Researcher: What is the target?

Modeller: It is the endoribonuclease YoeB from Oribacterium sinus. The site lies mainly on helices near its N-terminus, with part of a neighbouring strand.

Researcher: The target sequence is MYELKFTKQASKDYKKALQSNLKDIFEKILDELEQNPYQPPTEKLLGYPIPTFSKRVNIKHRIVYNVDNENNVVKILSMWSHYETI

The starting nanobody, numbered sequentially along its chain, is EVQLQASGGGLVQPGGSLRLSCAASGIIDDKALLSWYRQAPGKQREVVATIARNGLPIYQDSVEGRFTISRDMAKNTVYLQMNSLKPEDTAVYFCNAYDPASGIVDYWGQGTQVTVSS

Folding the sequences together gives this model.
């Protein structure tokens, strides 16, 4: 089981999530990340100094995080990342 | 079943302070999100402050720096320290426990009235 930690940006994003109708799906994904941050579906992001991943929340939002396996920590970098709607 | 009771409201002048308490009557999972909401007359209920995962305090922009949410695990009580109160803070304040482990059930208590008026 992993401990979640939140950056300053992720904390601002979490505020938006808690005020939205998406609260339930965000909390469900955070539970999944605590249990197994490698659980599919997840996308590995290139260009980061440590392993960094994205999990899709819906067609518009993603949670971006990295994983420290030595300390069993998942660091949430953002939770309100935008993608263009199809 | 969890029951929540908010207390500590009252009439206070602008710039004043109040401390709200929310006592729980049951076991709240340590993964539950503990929040204070408020509802002004004719408006929708809005989240004011939350103790999120790992004890992360999250505040609405309009109260950040003025309000402090905290929890006393031994007393099973959540607090909201409200400083520098403004007339727009006038509302009924509710505490809430959101427990995703119990099937995503919100527990609500009766609210406590906060009135900020000169």
């Amino acid at each position: 089981m992993y401990e979640l930690k939140f950056t300053k940006q992720a904390s601002k994003d979490y505020k938006k999530a808690l005020q939205s109708n998406l609260k339930d799906i965000f909390e469900k994904i955070l539970d999944e990340l605590e249990q197994n941050p490698y659980q599919p579906p997840t996308e590995k992001l290139l260009g980061y100094p440590i392993p960094t991943f994205s999990k899709r929340v819906n067609i518009k939002h993603r949670i971006v995080y990295n994983v420290d396996n030595e300390n069993n920590v998942v660091k949430i970098l953002s939770m309100w990342s935008h993608y263009e709607t199809i | 079943e969890v029951q929540l009771q908010a207390s500590g409201g009252g009439l206070v002048q602008p710039g004043g302070s109040l401390r709200l308490s929310c006592a729980a009557s049951g076991i709240i999972d340590d993964k539950a999100l503990l929040s204070w909401y408020r509802q002004a007359p004719g408006k929708q209920r809005e989240v004011v402050a939350t103790i999120a995962r790992n004890g992360l305090p999250i505040y609405q922009d309009s109260v950040e720096g003025r309000f402090t949410i905290s929890r006393d695990m031994a007393k099973n009580t959540v607090y909201l320290q409200m400083n520098s109160l403004k007339p727009e803070d006038t509302a009924v304040y509710f505490c809430n426990a959101y427990d995703p482990a119990s099937g995503i059930v919100d527990y609500w208590g009766q609210g406590t009235q906060v009135t900020v008026s000169s």

Modeller: All structures and binding effects here are computed estimates that only experiments could confirm.

Researcher: What does replacing the binder's Asn54 with Thr do, in CDR2?

Modeller: The starting design has no reliable pose, so Asn54 has no assignable contacts. The variant comes out behind in the prediction and is not kept. Its pose is also uncertain, so contacts offer no explanation.

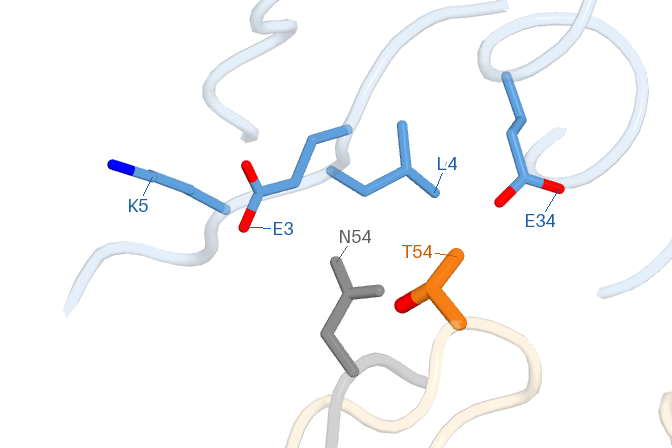
Asn54 to Thr near target Glu3, Leu4, Lys5 and Glu34, with the old side chain gray, the new one orange and target residues blue. Dashes in these pictures mark polar contacts in a single prediction; some don't hold up in repeat predictions, and the text doesn't count them.

Researcher: And Asn54 to Gly?

Modeller: From the same uncertain start, this comes out ahead in the prediction and becomes the parent sequence. The nanobody now has a defined pose, though Gly54 makes no steady target contact. Glycine may permit a backbone turn that asparagine and threonine adopt less easily.

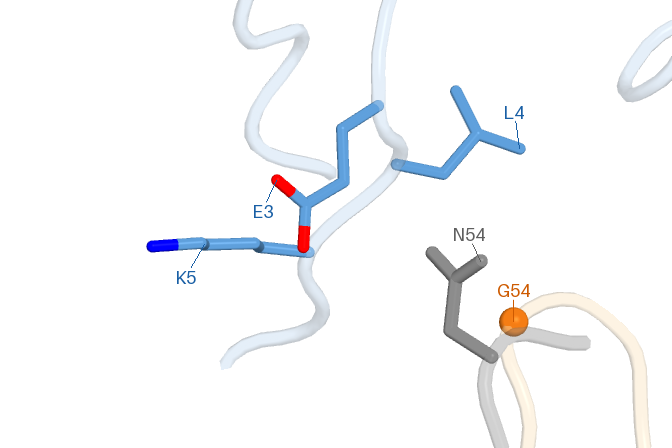
Asn54 to Gly near target Glu3, Leu4 and Lys5.

Researcher: What about Arg53 to Leu with Ile58 to Val?

Modeller: Arg53 lies against the target's Leu4, Tyr14, Leu30 and Asp31, hydrogen-bonds to Tyr14 and the Glu27 backbone, and forms salt bridges with Glu27, Asp31 and Glu34. Ile58 rests on target Tyr14 and Lys15. The prediction puts this variant far behind, without a dependable pose. Losing arginine's charge beside that acidic cluster is a likely cause, though the smaller valine may contribute.

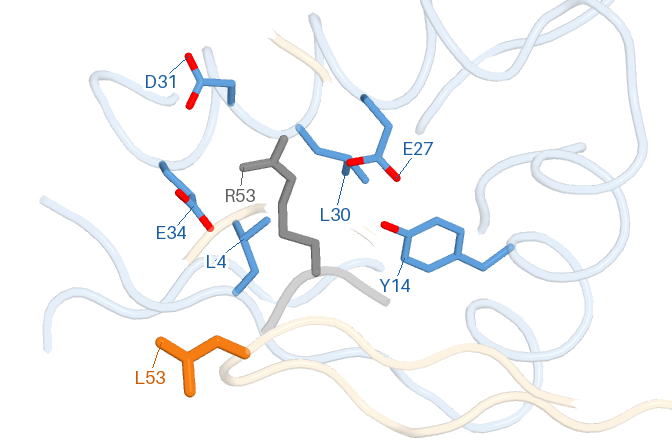
Arg53 to Leu, overlaid on the parent's pose, with target Tyr14, Glu27, Asp31 and Glu34.

Researcher: How does Ile58 to Tyr fare alone?

Modeller: Exchanging the isoleucine on target Tyr14 and Lys15 leaves the variant behind in the prediction. The pose becomes uncertain, perhaps because the ring is too bulky for that spot.

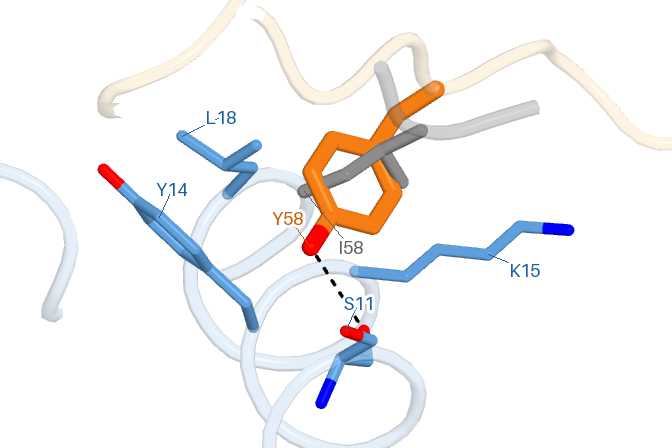
Ile58 to Tyr beside target Ser11, Tyr14, Lys15 and Leu18.

Researcher: What happens with Pro100 to Ala, in CDR3?

Modeller: Pro100 only grazes the target's Glu27. This replacement comes out ahead in the prediction and is carried forward. Ala100 sits against Glu27, and the binder's Ile104 gains contact with target Asp24. Removing proline's constraint may let the loop settle onto the helix.

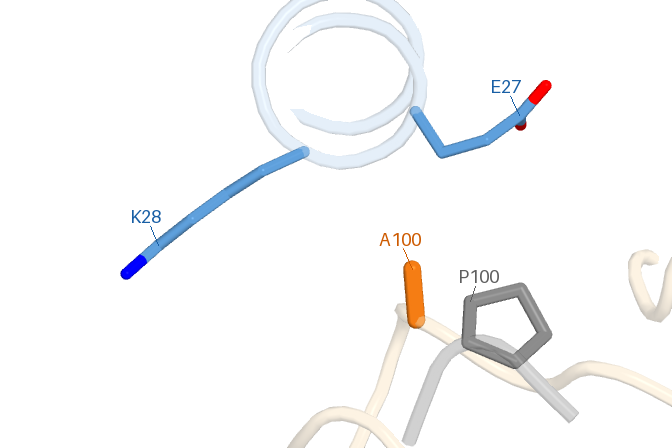
Pro100 to Ala beside target Glu27 and Lys28.

Researcher: Suppose we combine Leu56 to Gln, Ile58 to Thr and Asp106 to Gly?

Modeller: Leu56 covers target Phe6, Ser11 and Tyr14, Ile58 meets Tyr14 and Lys15, and Asp106 has no stable contact. The variant falls far behind in the prediction and cannot be placed reliably. Polar side chains probably cover this aromatic patch poorly, but no replacement is isolated.

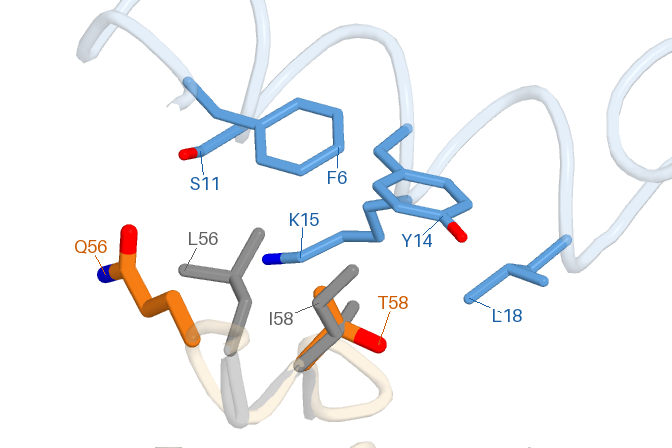
Leu56 to Gln and Ile58 to Thr, overlaid on the parent's pose, with target Phe6, Ser11, Tyr14 and Lys15.

Researcher: And Lys31 to Arg, Ile58 to Leu and Val105 to Leu?

Modeller: Lys31, in CDR1, touches target Met1, Ile58 still meets Tyr14 and Lys15, and Val105 has no regular partner. Together the replacements come out ahead in the prediction, giving a new parent sequence. Arg31 forms a salt bridge with the target's Asp31, Leu58 lies on Ser11 and Tyr14, and Leu105 remains unengaged. Arginine's reach and leucine's shape could both help.

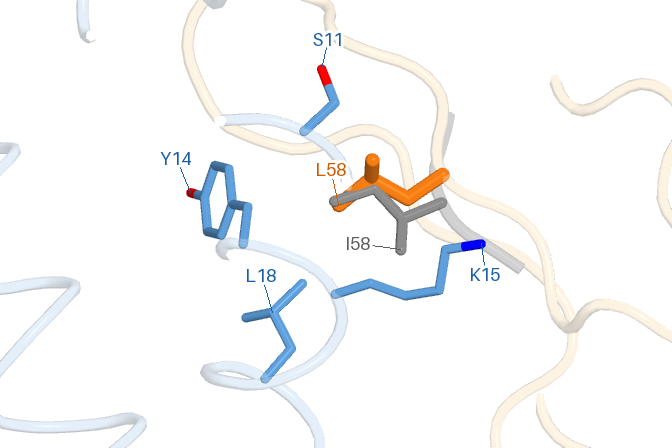
Ile58 to Leu beside target Ser11, Tyr14, Lys15 and Leu18.

Researcher: What of Leu33 to Tyr with Arg53 to Lys?

Modeller: Leu33 leans on target Glu27, while Arg53 retains its network around Glu27, Asp31 and Glu34. In the prediction the pair lands far behind, with no trustworthy pose. Lysine keeps the charge but lacks arginine's broad hydrogen-bonding group, and tyrosine may crowd the helix. Either could be responsible.

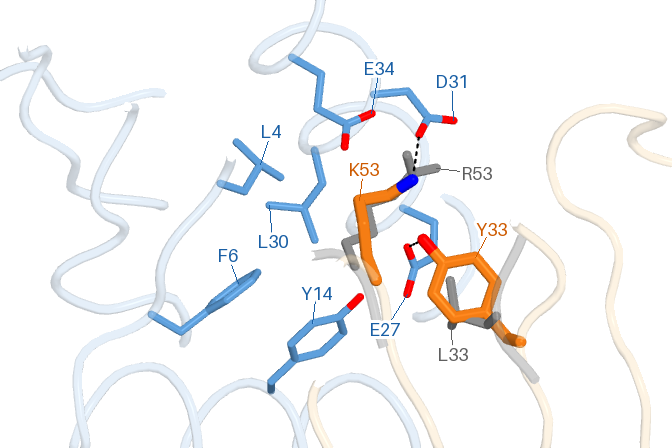
Arg53 to Lys and Leu33 to Tyr near target Tyr14, Glu27, Asp31 and Glu34.

Researcher: How about Leu56 to Arg and Leu58 to Ser?

Modeller: Both leucines touch target Ser11 and Tyr14, and Leu56 also reaches Phe6. This variant comes out far behind in the prediction. Its placement is unresolved, plausibly because a charged residue and a small polar one remove the hydrophobic cover over those rings.

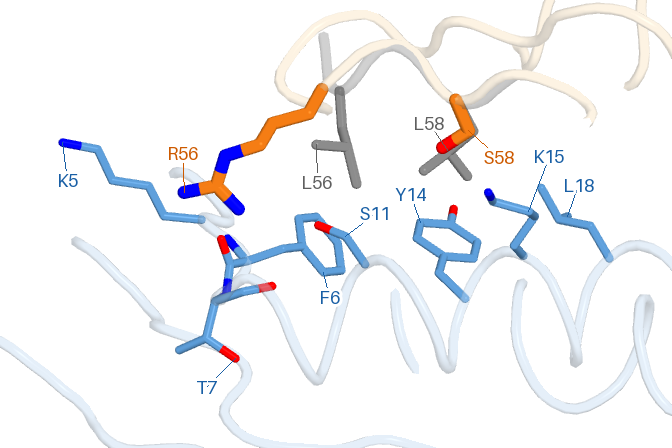
Leu56 to Arg and Leu58 to Ser, overlaid on the parent's pose, with target Phe6, Ser11 and Tyr14.

Researcher: What follows from Arg31 to Asp with Tyr59 to Phe?

Modeller: Arg31 pairs with the target's Asp31, and Tyr59 makes a backbone hydrogen bond to target Lys15. The prediction places the variant behind. Phe59 preserves that bond, but the new aspartate sits near the target's Asp31 and Glu34, so repulsion is the likelier explanation.

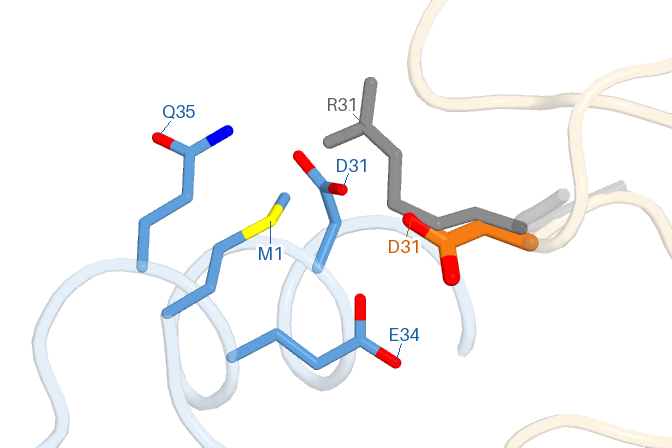
Binder Arg31 to Asp near target Met1, Asp31, Glu34 and Gln35.

Researcher: And Asp29 to Ser with Asp99 to Leu?

Modeller: Neither aspartate consistently touches the target. The variant comes out ahead in the prediction, and both replacements stay. The new residues make no steady contact either, but Arg31 gains contact with target Met1 and a salt bridge to Glu34, while framework Tyr37 hydrogen-bonds to target Lys23. Shedding negative charge may suit the acidic surface, or the loops may be better shaped.

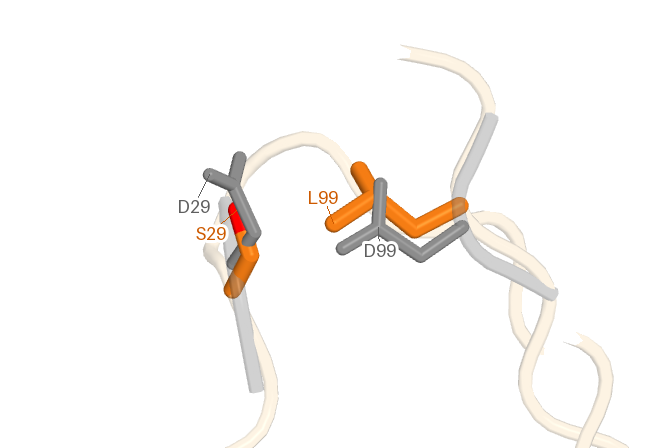
Asp29 to Ser and Asp99 to Leu, with no target residue close enough to draw.

Researcher: What do Leu33 to Val and Ile104 to Phe do?

Modeller: Leu33 rests on target Glu27, and Ile104 on Asp24 and Lys28. This combination ends up behind in the prediction. Phe104 keeps the same partners, but Val33 only brushes Tyr14 and Glu27, and the binder's Ala100 loses a contact with Lys28. Valine may be too short, or phenylalanine may shift CDR3.

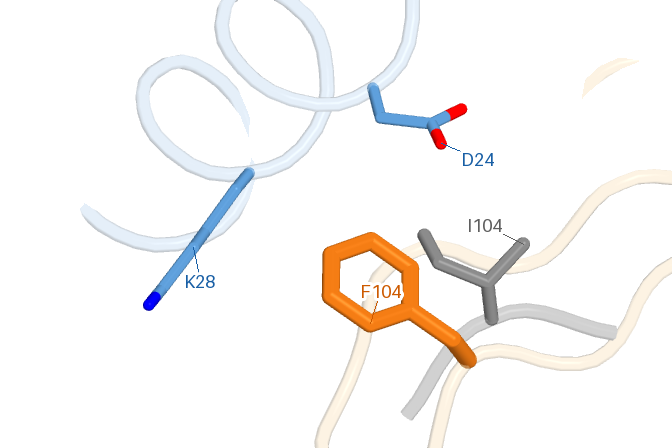
Ile104 to Phe beside target Asp24 and Lys28.

Researcher: What about Arg31 to Met, Thr50 to Tyr and Arg53 to Met?

Modeller: Both arginines form salt bridges with target Asp31 and Glu34, Arg53 also with Glu27, and Thr50 touches target Leu18. The prediction leaves this variant far behind, with no settled pose. Methionine offers length without charge, which probably fails the acidic cluster, although tyrosine's bulk could also interfere.

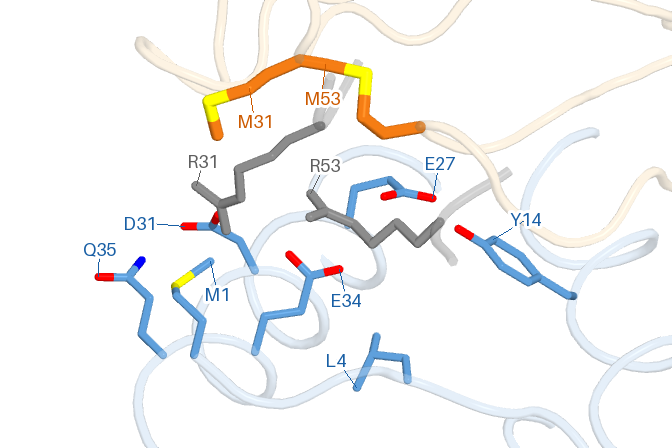
Arg31 to Met and Arg53 to Met, overlaid on the parent's pose, with target Met1, Glu27, Asp31 and Glu34.

Researcher: And Gly103 to Arg?

Modeller: Gly103 has no lasting target contact. The variant comes out about level in the prediction, so the parent sequence stands. Arg103 finds no partner either, suggesting that added positive charge does little at this position.

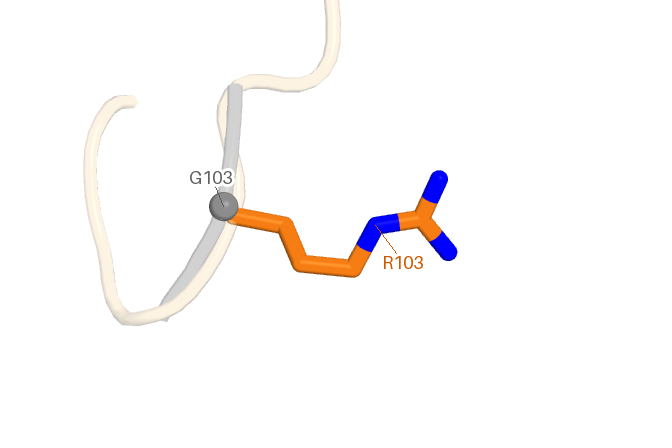
Gly103 to Arg, with no target residue within drawing range.

Researcher: How do Pro57 to Leu, Ser102 to Gly and Asp106 to Asn fare together?

Modeller: None of the old residues steadily engages the target. The variant moves ahead in the prediction and becomes the parent sequence. Gly102 makes a backbone hydrogen bond to target Asp31, while Leu57 and Asn106 remain without partners. Framework Val47 gains contact with target Leu18 and a backbone hydrogen bond to Gln19. Arg53 loses its Asp31 salt bridge, and Ala100 its Lys28 contact. Freer loops may allow a better seating, but the credit cannot be divided.

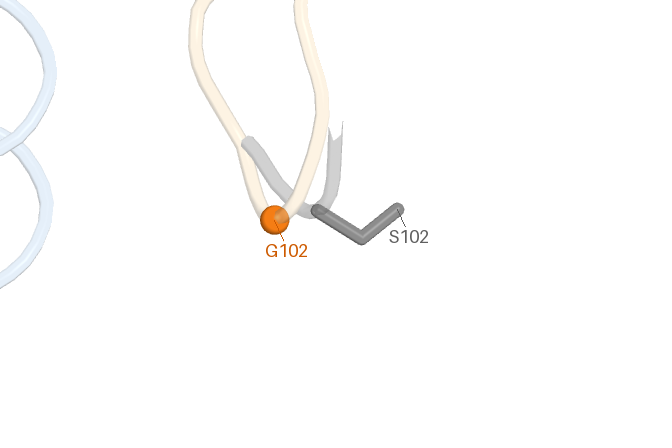
Ser102 to Gly, with no target residue near enough to show.

Researcher: What about Leu33 to Asn, Ala52 to Val and Leu58 to Met?

Modeller: Leu33 touches target Glu27, Ala52 touches Tyr14, and Leu58 spans Ser11, Tyr14 and Lys15. These replacements come out far behind in the prediction. Asn33 hydrogen-bonds to Glu27, Val52 stays on Tyr14, and Met58 trades Ser11 for Leu18. Arg53 gains packing against Glu34, but Val47 loses its hold on Leu18 and Gln19. Larger CDR2 side chains may lever the framework away, though the contacts do not clearly explain so large a drop.

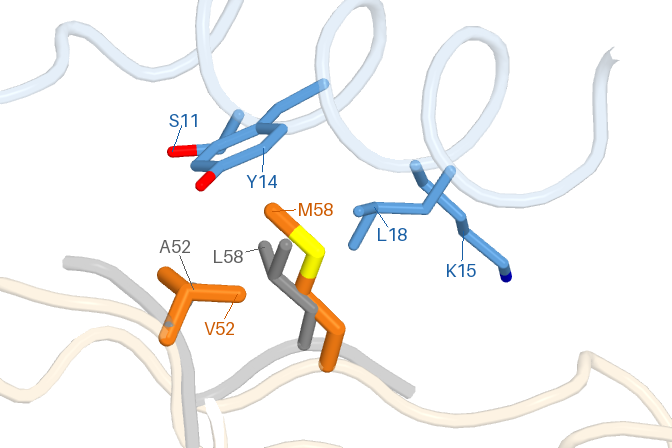
Ala52 to Val and Leu58 to Met beside target Ser11, Tyr14, Lys15 and Leu18.

Researcher: Which design is best overall?

Modeller: The current parent sequence comes out far ahead of the start in the prediction, with a confidently modelled interface. It carries Ser29, Arg31, Gly54, Leu57, Leu58, Leu99, Ala100, Gly102, Leu105 and Asn106.

Its sequence is EVQLQASGGGLVQPGGSLRLSCAASGIISDRALLSWYRQAPGKQREVVATIARGGLLLYQDSVEGRFTISRDMAKNTVYLQMNSLKPEDTAVYFCNAYLAAGGILNYWGQGTQVTVSS

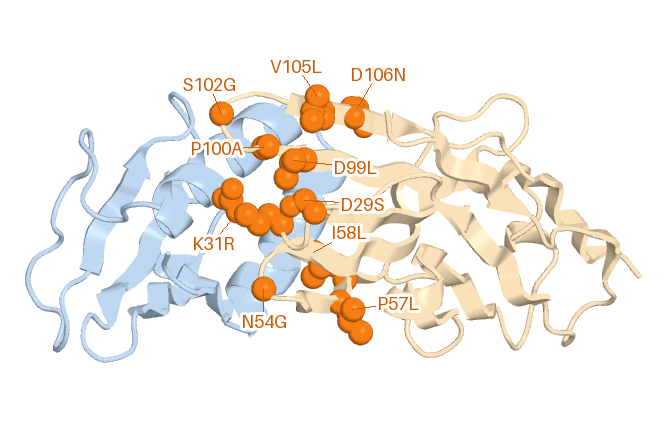
The final complex, with the target pale blue, the binder pale orange and side chains that differ from the start as orange spheres.

Researcher: So what does this target want from a binder?

Modeller: The predictions favor arginines at binder positions 31 and 53, facing the target's acidic Glu27, Asp31 and Glu34. They also favor leucines at 56 and 58, with a small Ala52, over the target's Phe6, Ser11 and Tyr14. Leu33, Tyr98, Ala100 and Ile104 line the target helix from Lys23 to Lys28. Val47 and Thr50 meet target Leu18, while the binder's Asp61 and Glu64 pair with target Lys15. Glycine at 54, alanine at 100 and fewer loop aspartates appear helpful.

The predictions argue against threonine at 54, tyrosine at 58, an acid at 31, polar residues at 56 and 58, and replacing Leu33 or Arg53. All but the first two warnings rest on combined replacements, so they are less certain for any single position.